The target was the flagellar protein FliS from Rhodospirillaceae: MNHSQRASAAYRTASMTVPPLHAVVMLYDGVLVRVRNAGLAAEQGDWARQFEEITRAIDLLRGLLSALDYDRGGDVARRLQQTYEANMKALMRSAGRPEALAMSHRIEDGLRQLRNAWAQIAGVPESPSLRAVG

The starting binder was a nanobody, numbered here sequentially along the chain: QVQLVESGGGLVQPGRSLRLSCAASGYTFSEYAVAWYRQAPGKQRELVASIYISGTTSYADSVKGRFTISRDNGKNTVYLQMNSLKPEDTAVYYCNVLGSQYWGQGTQVTVSS

Backbone model:
């Protein structure tokens, strides 16, 4: 199974409970919106909103994590698990910190690269980084 | 697998004070951002106050100046001091750590004449 086939298998399941690749891209887009909003809230000192947006981002990442098929996805599924867990920890560590905007940008950039890789496989348009301009 | 226990609620008259306590098994509170939430009948649970690892605190506008969140790391306990209570503060109050899906039973606060 090549890299693209293994990546597809990480979310394409033998069961009806794993969403199709378009749904995976949509979940990534949801996470990206929450992470961006958390960073903007932190920039404004709105820590209550940052807390809420981080919570929503973590819930979506847990959805992505719970849908992984380790038997079919193999090492790709395990690496995705590690990536999602690392991003959840980074989000939690950003809460209430003055450098949270920069931390959110790094999280967003990494997840956007993954989102666009999934989008290529699924035939969904790419989403450019909004902060990369300039 | 983890457990959160809220306590200190009760029935009080408007203008009075209550102090809520939050204890947990399976968490070391000094390692997490911790928040108090409340849920009134028929409403969604709302964030009330947060305390972060850094010690930074934040509050919903409806409680600023009246409520104070604090943490005692030696006792592994988070508190919510609620002063100048109003009928609008009537709710079940919950604590939780950032990132947790587990909720305790909460503690009822009722502010009524």
């Amino acid at each position: 199974m090549n890299h693209s086939q293994r990546a597809s298998a990480a979310y394409r399941t033998a069961s009806m409970t794993v969403p199709p690749l378009h749904a995976v891209v949509m979940l990534y887009d949801g996470v990206l919106v929450r992470v961006r909003n958390a960073g903007l809230a932190a920039e404004q000192g709105d820590w209550a909103r940052q807390f809420e947006e981080i919570t929503r981002a973590i819930d979506l990442l847990r959805g992505l994590l719970s849908a992984l098929d380790y038997d079919r996805g193999g090492d790709v599924a395990r690496r995705l698990q590690q990536t999602y867990e690392a991003n959840m920890k980074a989000l939690m560590r950003s809460a209430g910190r003055p450098e949270a905007l920069a931390m959110s940008h790094r999280i967003e950039d990494g997840l956007r690269q993954l989102r666009n890789a999934w989008a290529q496989i699924a035939g969904v348009p790419e989403s450019p980084s909004l902060r990369a301009v300039g | 697998q983890v457990q959160l226990v809220e306590s200190g609620g009760g029935l009080v008259q408007p203008g009075r004070s209550l102090r809520l306590s939050c204890a947990a098994s399976g968490y070391t509170f000094s390692e997490y951002a911790v928040a108090w939430y409340r849920q009134a009948p028929g409403k969604q649970r709302e964030l009330v106050a947060s305390i972060y690892i850094s010690g930074t605190t934040s509050y919903a506008d409806s409680v600023k100046g009246r409520f104070t969140i604090s943490r005692d790391n030696g006792k592994n306990t988070v508190y919510l001091q609620m002063n100048s209570l109003k009928p609008e503060d009537t709710a079940v109050y919950y604590c939780n750590v950032l990132g947790s899906q587990y909720w305790g039973q909460g503690t009822q606060v009722t502010v009524s004449s």

All structures, and all verdicts on whether a change helped or hurt binding, were computed rather than measured.

The first design, S58Y, replaced a serine in the binder's CDR2 loop that rested against the target's Trp47. With this replacement, association was predicted to be heavily disfavored relative to the parent sequence, meaning the best design so far. No reliable pose emerged, perhaps because a tyrosine ring needed more room than Trp47 left.

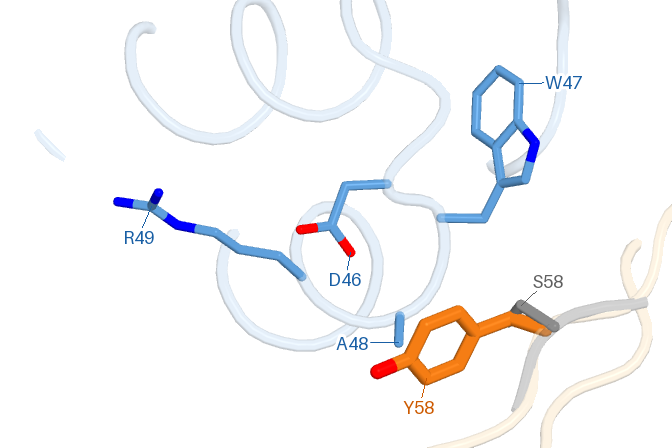
S58Y laid onto the parent's pose near target Trp47 and Ala48, with the old side chain gray, the new one orange and the target's residues blue. These views use one predicted model apiece and draw its polar contacts as dashes; the description keeps to bonds found in a majority of the models.

A33I changed a CDR1 alanine that touched the target's Phe51. The variant behaved in the prediction as a badly compromised binder and could not be placed with confidence. A branched side chain may have crowded a spot where a methyl group fitted.

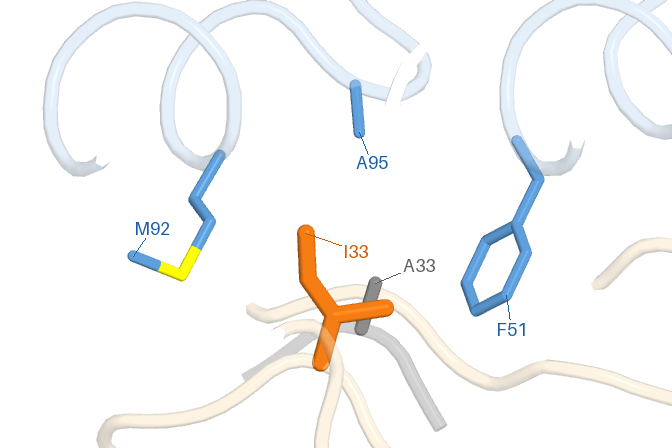
A33I beside target Phe51, Met92 and Ala95.

S50F replaced a CDR2 serine that also lay against target Phe51. The computed result was tighter binding, and this became the parent sequence. Phe50 reached the target's Trp47 and Ala48 as well as Phe51, probably covering that hydrophobic surface better than a small polar residue could. Elsewhere, binder Tyr52 gained a hydrogen bond to the Phe51 backbone, binder Ala33 lost touch with Phe51, and binder Tyr32 took over from Leu98 against target Met92.

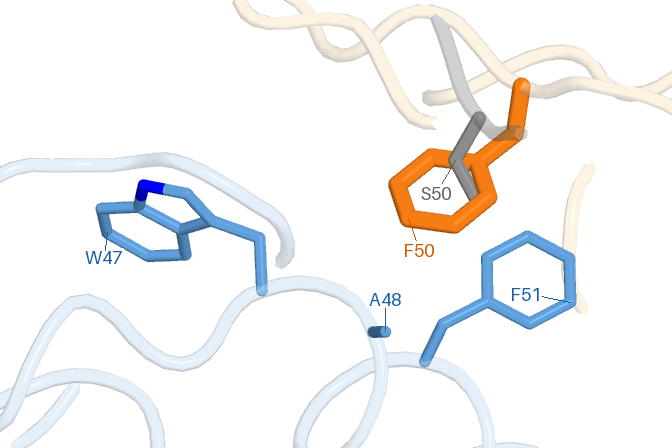
S50F with target Trp47, Ala48 and Phe51.

In CDR3, L98P replaced a leucine nestled against the target's Phe51 and Ile54. Once it was in the sequence, predicted affinity was lower. There was no trustworthy pose to inspect, but proline may have both shortened the hydrophobic reach and constrained the loop's backbone.

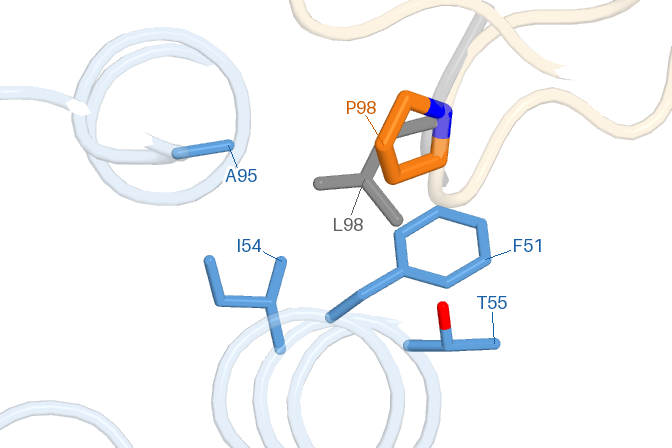
L98P near target Phe51, Ile54 and Thr55.

The next design paired Y52S with S100R. Tyr52, in CDR2, lay against the target's Trp47, Phe51, Ala95 and Gly96, and hydrogen-bonded to Gln50 and the backbones of Trp47 and Phe51. Ser100, in CDR3, only grazed target Arg62. Edited this way, the nanobody was expected to bind far less strongly. Its placement was uncertain, and although the well-connected tyrosine seemed the likelier loss, the two effects could not be separated.

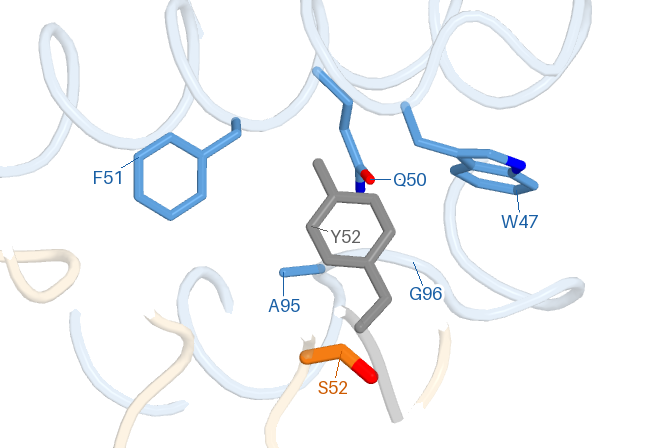
Y52S among target Trp47, Gln50, Phe51, Ala95 and Gly96.

F50L and S58G came together in CDR2. Phe50 had covered the target's Trp47, Ala48 and Phe51, while Ser58 by now just brushed Ala48. After both replacements, the modelled binder held on more tightly than the parent sequence, and both were carried forward. Leu50 kept Ala48 and Phe51, and Gly58 skimmed Trp47 and Ala48. The binder's framework Leu47 settled against target Ala48 and Glu52, and its Leu98 took target Met92 back from Tyr32. Smaller residues may have let the surfaces seat better, though neither replacement could be credited alone.

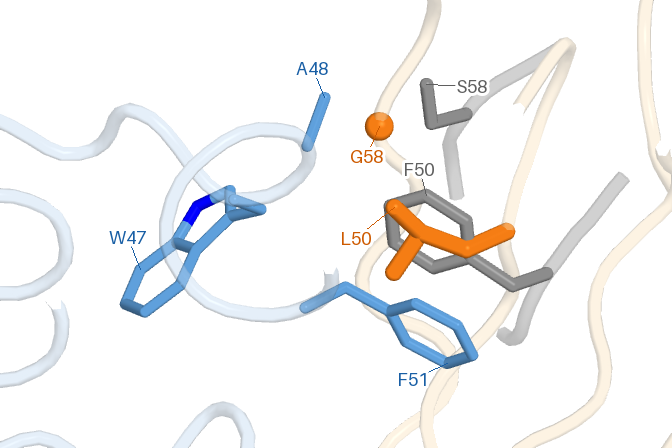
F50L and S58G beside target Trp47, Ala48 and Phe51.

Y52F removed just the hydroxyl from binder Tyr52, whose hydrogen bonds went to target Gln50 and the Trp47 and Phe51 backbones. For this design, predicted association was strongly disfavored relative to the parent sequence. No dependable pose was found. Since phenylalanine keeps the ring, the hydroxyl's bonds were the likely missing ingredient.

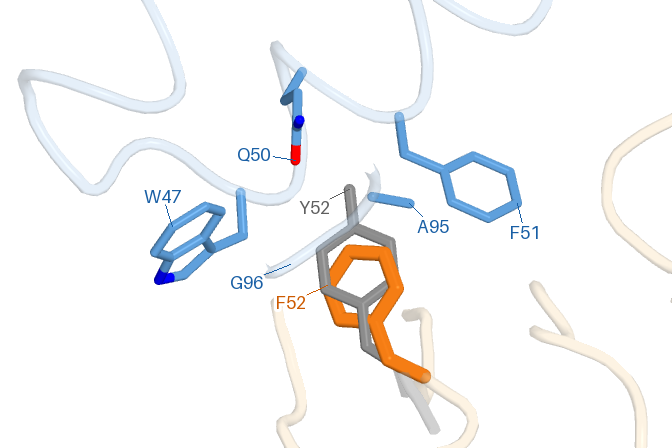
Y52F with target Trp47, Gln50 and Phe51.

G58Y put a tyrosine where the binder's glycine lightly touched target Trp47 and Ala48. The variant was modelled as a severely compromised binder, with no clear docking position. Tyrosine had now fared poorly in place of both serine and glycine, suggesting that space here was limited.

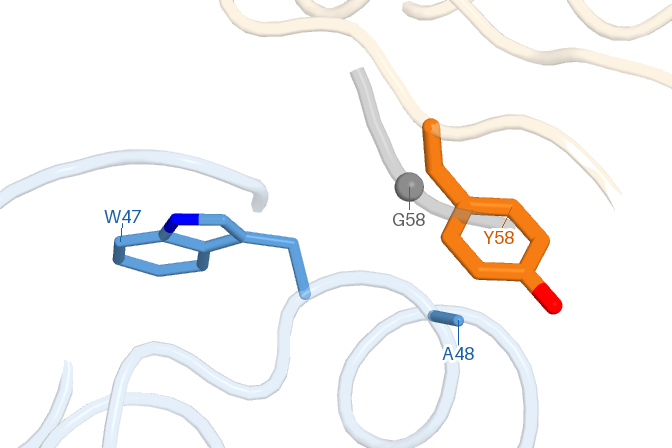
G58Y next to target Trp47 and Ala48.

Y52V swapped the binder's ring lying against target Trp47, Phe51, Ala95 and Gly96 for a short, branched side chain. The calculation gave much weaker binding and left the pose unresolved. Valine is hydrophobic, but presumably could make up for neither tyrosine's reach nor its hydrogen bonds.

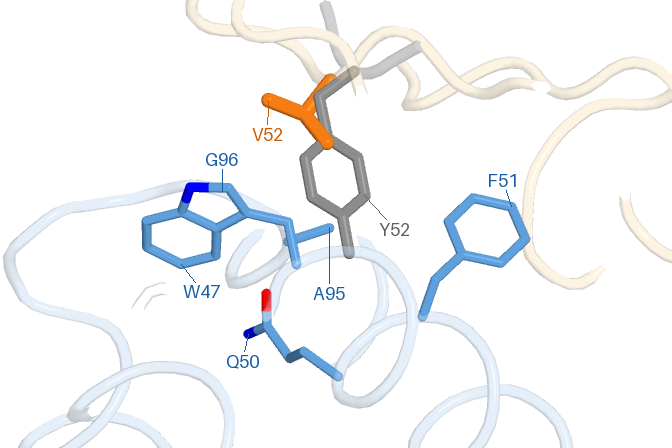
Y52V amid target Trp47, Phe51, Ala95 and Gly96.

T56R replaced a CDR2 threonine that leaned on the target's Trp47. With arginine in place, predicted affinity was higher, making this the new parent sequence. Arg56 kept the Trp47 contact and extended to target Gly96, touching it and hydrogen-bonding to its backbone. Binder Ser54 also bonded to that backbone, and binder Tyr52 packed against target Gln50. Arginine probably suited the site because its long stem can lie along a ring while its tip donates hydrogen bonds.

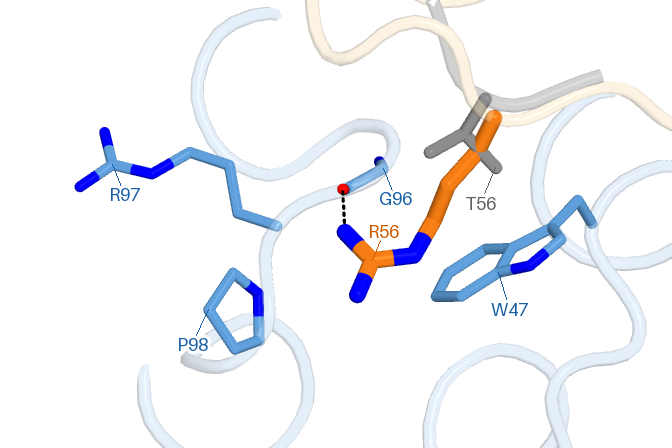
T56R near target Trp47, Gly96, Arg97 and Pro98.

Another design combined L50G with Y52F. In the parent sequence, Leu50 touched the target's Trp47, Ala48 and Phe51, and Tyr52 was hydrogen-bonded to the same helix. So edited, the nanobody was predicted to bind less strongly. Gly50 made no consistent contact, while Phe52 stayed against target Trp47, Phe51, Ala95 and Gly96 without the hydrogen bonds or the Gln50 contact. Either loss could have contributed.

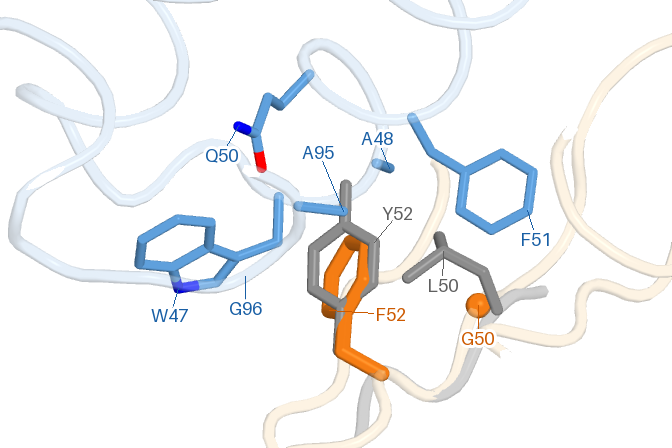
L50G and Y52F with target Trp47, Ala48, Gln50 and Phe51.

Y52N arrived with Q101M, changing the binder's tyrosine between target Trp47 and Gly96 and a CDR3 glutamine that rested on target Arg62. Afterward, the binder's computed grip was far looser than that of the parent sequence, and no convincing complex appeared. Asparagine can hydrogen-bond but may have been too short to stand in for tyrosine. The methionine's share remained unknown.

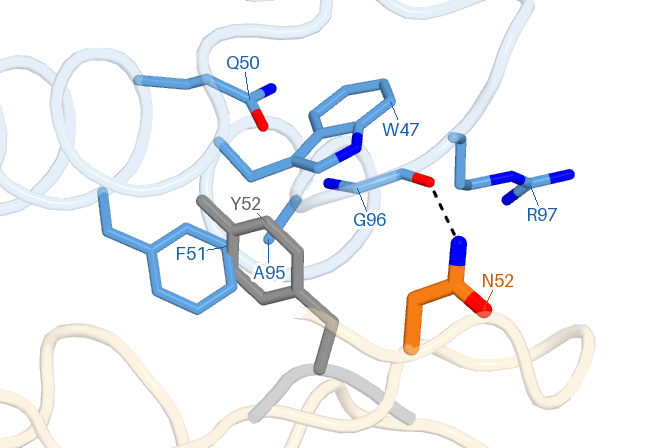
Y52N near target Trp47, Gln50, Phe51 and Gly96.

Y52F was then paired with R56I, altering the binder side chains that hydrogen-bonded to the target's helix around Gln50 and its loop at Gly96, respectively. Association was predicted to be greatly disfavored relative to the parent sequence. Phe52 touched only target Trp47, Ala95 and Gly96, and Ile56 only Trp47. Binder Ala33 regained target Phe51, but binder Ser54 lost its bond to Gly96. Giving up polar anchors on both helix and loop plausibly explained the drop.

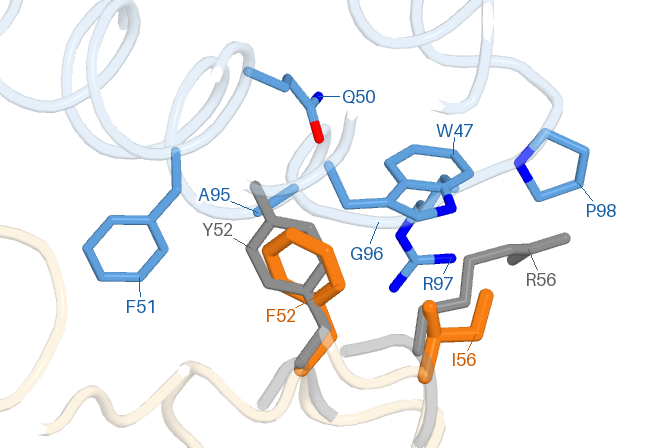
Y52F and R56I beside target Trp47, Gln50, Phe51 and Gly96.

Y52T put a small hydroxyl-bearing residue in place of the tyrosine bridging the target's helix and loop. In the model, this variant behaved as a greatly weakened binder. Thr52 touched only target Ala95 and Gly96. Binder Leu47 came away from target Ala48 and Glu52, although binder Tyr32 picked up target Met92. A hydroxyl apparently did little without a ring to carry it to the helix.

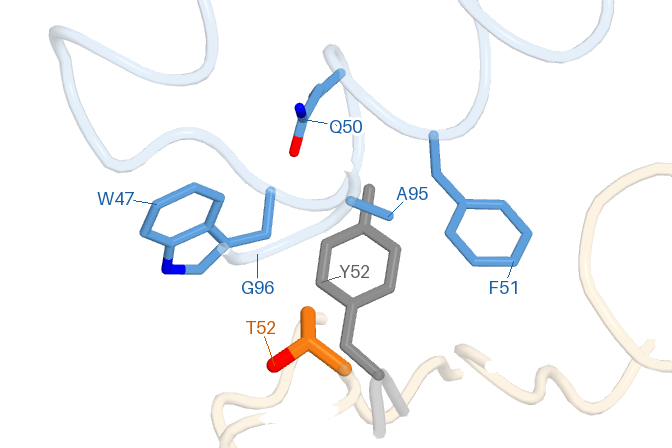
Y52T among target Trp47, Gln50, Phe51, Ala95 and Gly96.

Y52F was also tried alone on the parent sequence containing Arg56, where Tyr52 still bonded to target Trp47, Gln50 and Phe51. Computed binding was weaker. The ring kept most of its packing and binder Ala33 met target Phe51, but the tyrosine's hydrogen bonds vanished, as did the one from binder Ser54 to target Gly96. The penalty was milder than with threonine or isoleucine at position 56, suggesting that arginine cushioned the loss.

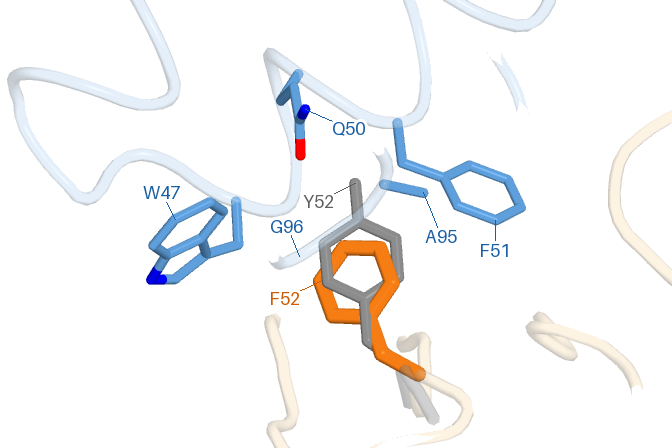
Y52F with target Trp47, Gln50, Phe51, Ala95 and Gly96.

The best design overall carried S50L, T56R and S58G, and was predicted to bind far better than the starting nanobody: QVQLVESGGGLVQPGRSLRLSCAASGYTFSEYAVAWYRQAPGKQRELVALIYISGRTGYADSVKGRFTISRDNGKNTVYLQMNSLKPEDTAVYYCNVLGSQYWGQGTQVTVSS

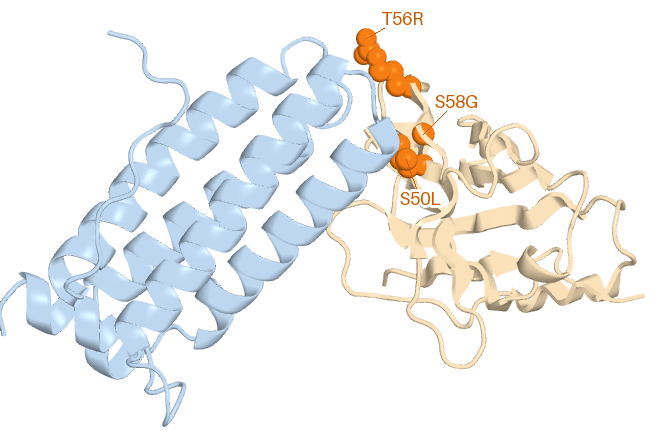
The final complex, with the target pale blue, the binder pale orange and the replacements S50L, T56R and S58G marked by orange spheres.

The predictions favored a binder that covered the target's Trp47 and Phe51 with hydrophobic groups and hydrogen-bonded to the nearby backbone. The clearest preference was for tyrosine at binder position 52, apparently for both ring and hydroxyl, since every design lacking it fell behind. Position 56 did best with arginine reaching target Gly96. Position 50 favored a hydrophobic side chain, with the best result coming from leucine alongside glycine at 58. The binder's Ala35, Leu47 and Leu98 completed the packing around target Phe51, its Ser54 bonded to target Gly96, and its Gly99 and Gln101 met target Arg62. The changes to avoid, on these predictions, were bulky residues at 33 or 58, proline at 98 and any of the tested substitutes for Tyr52.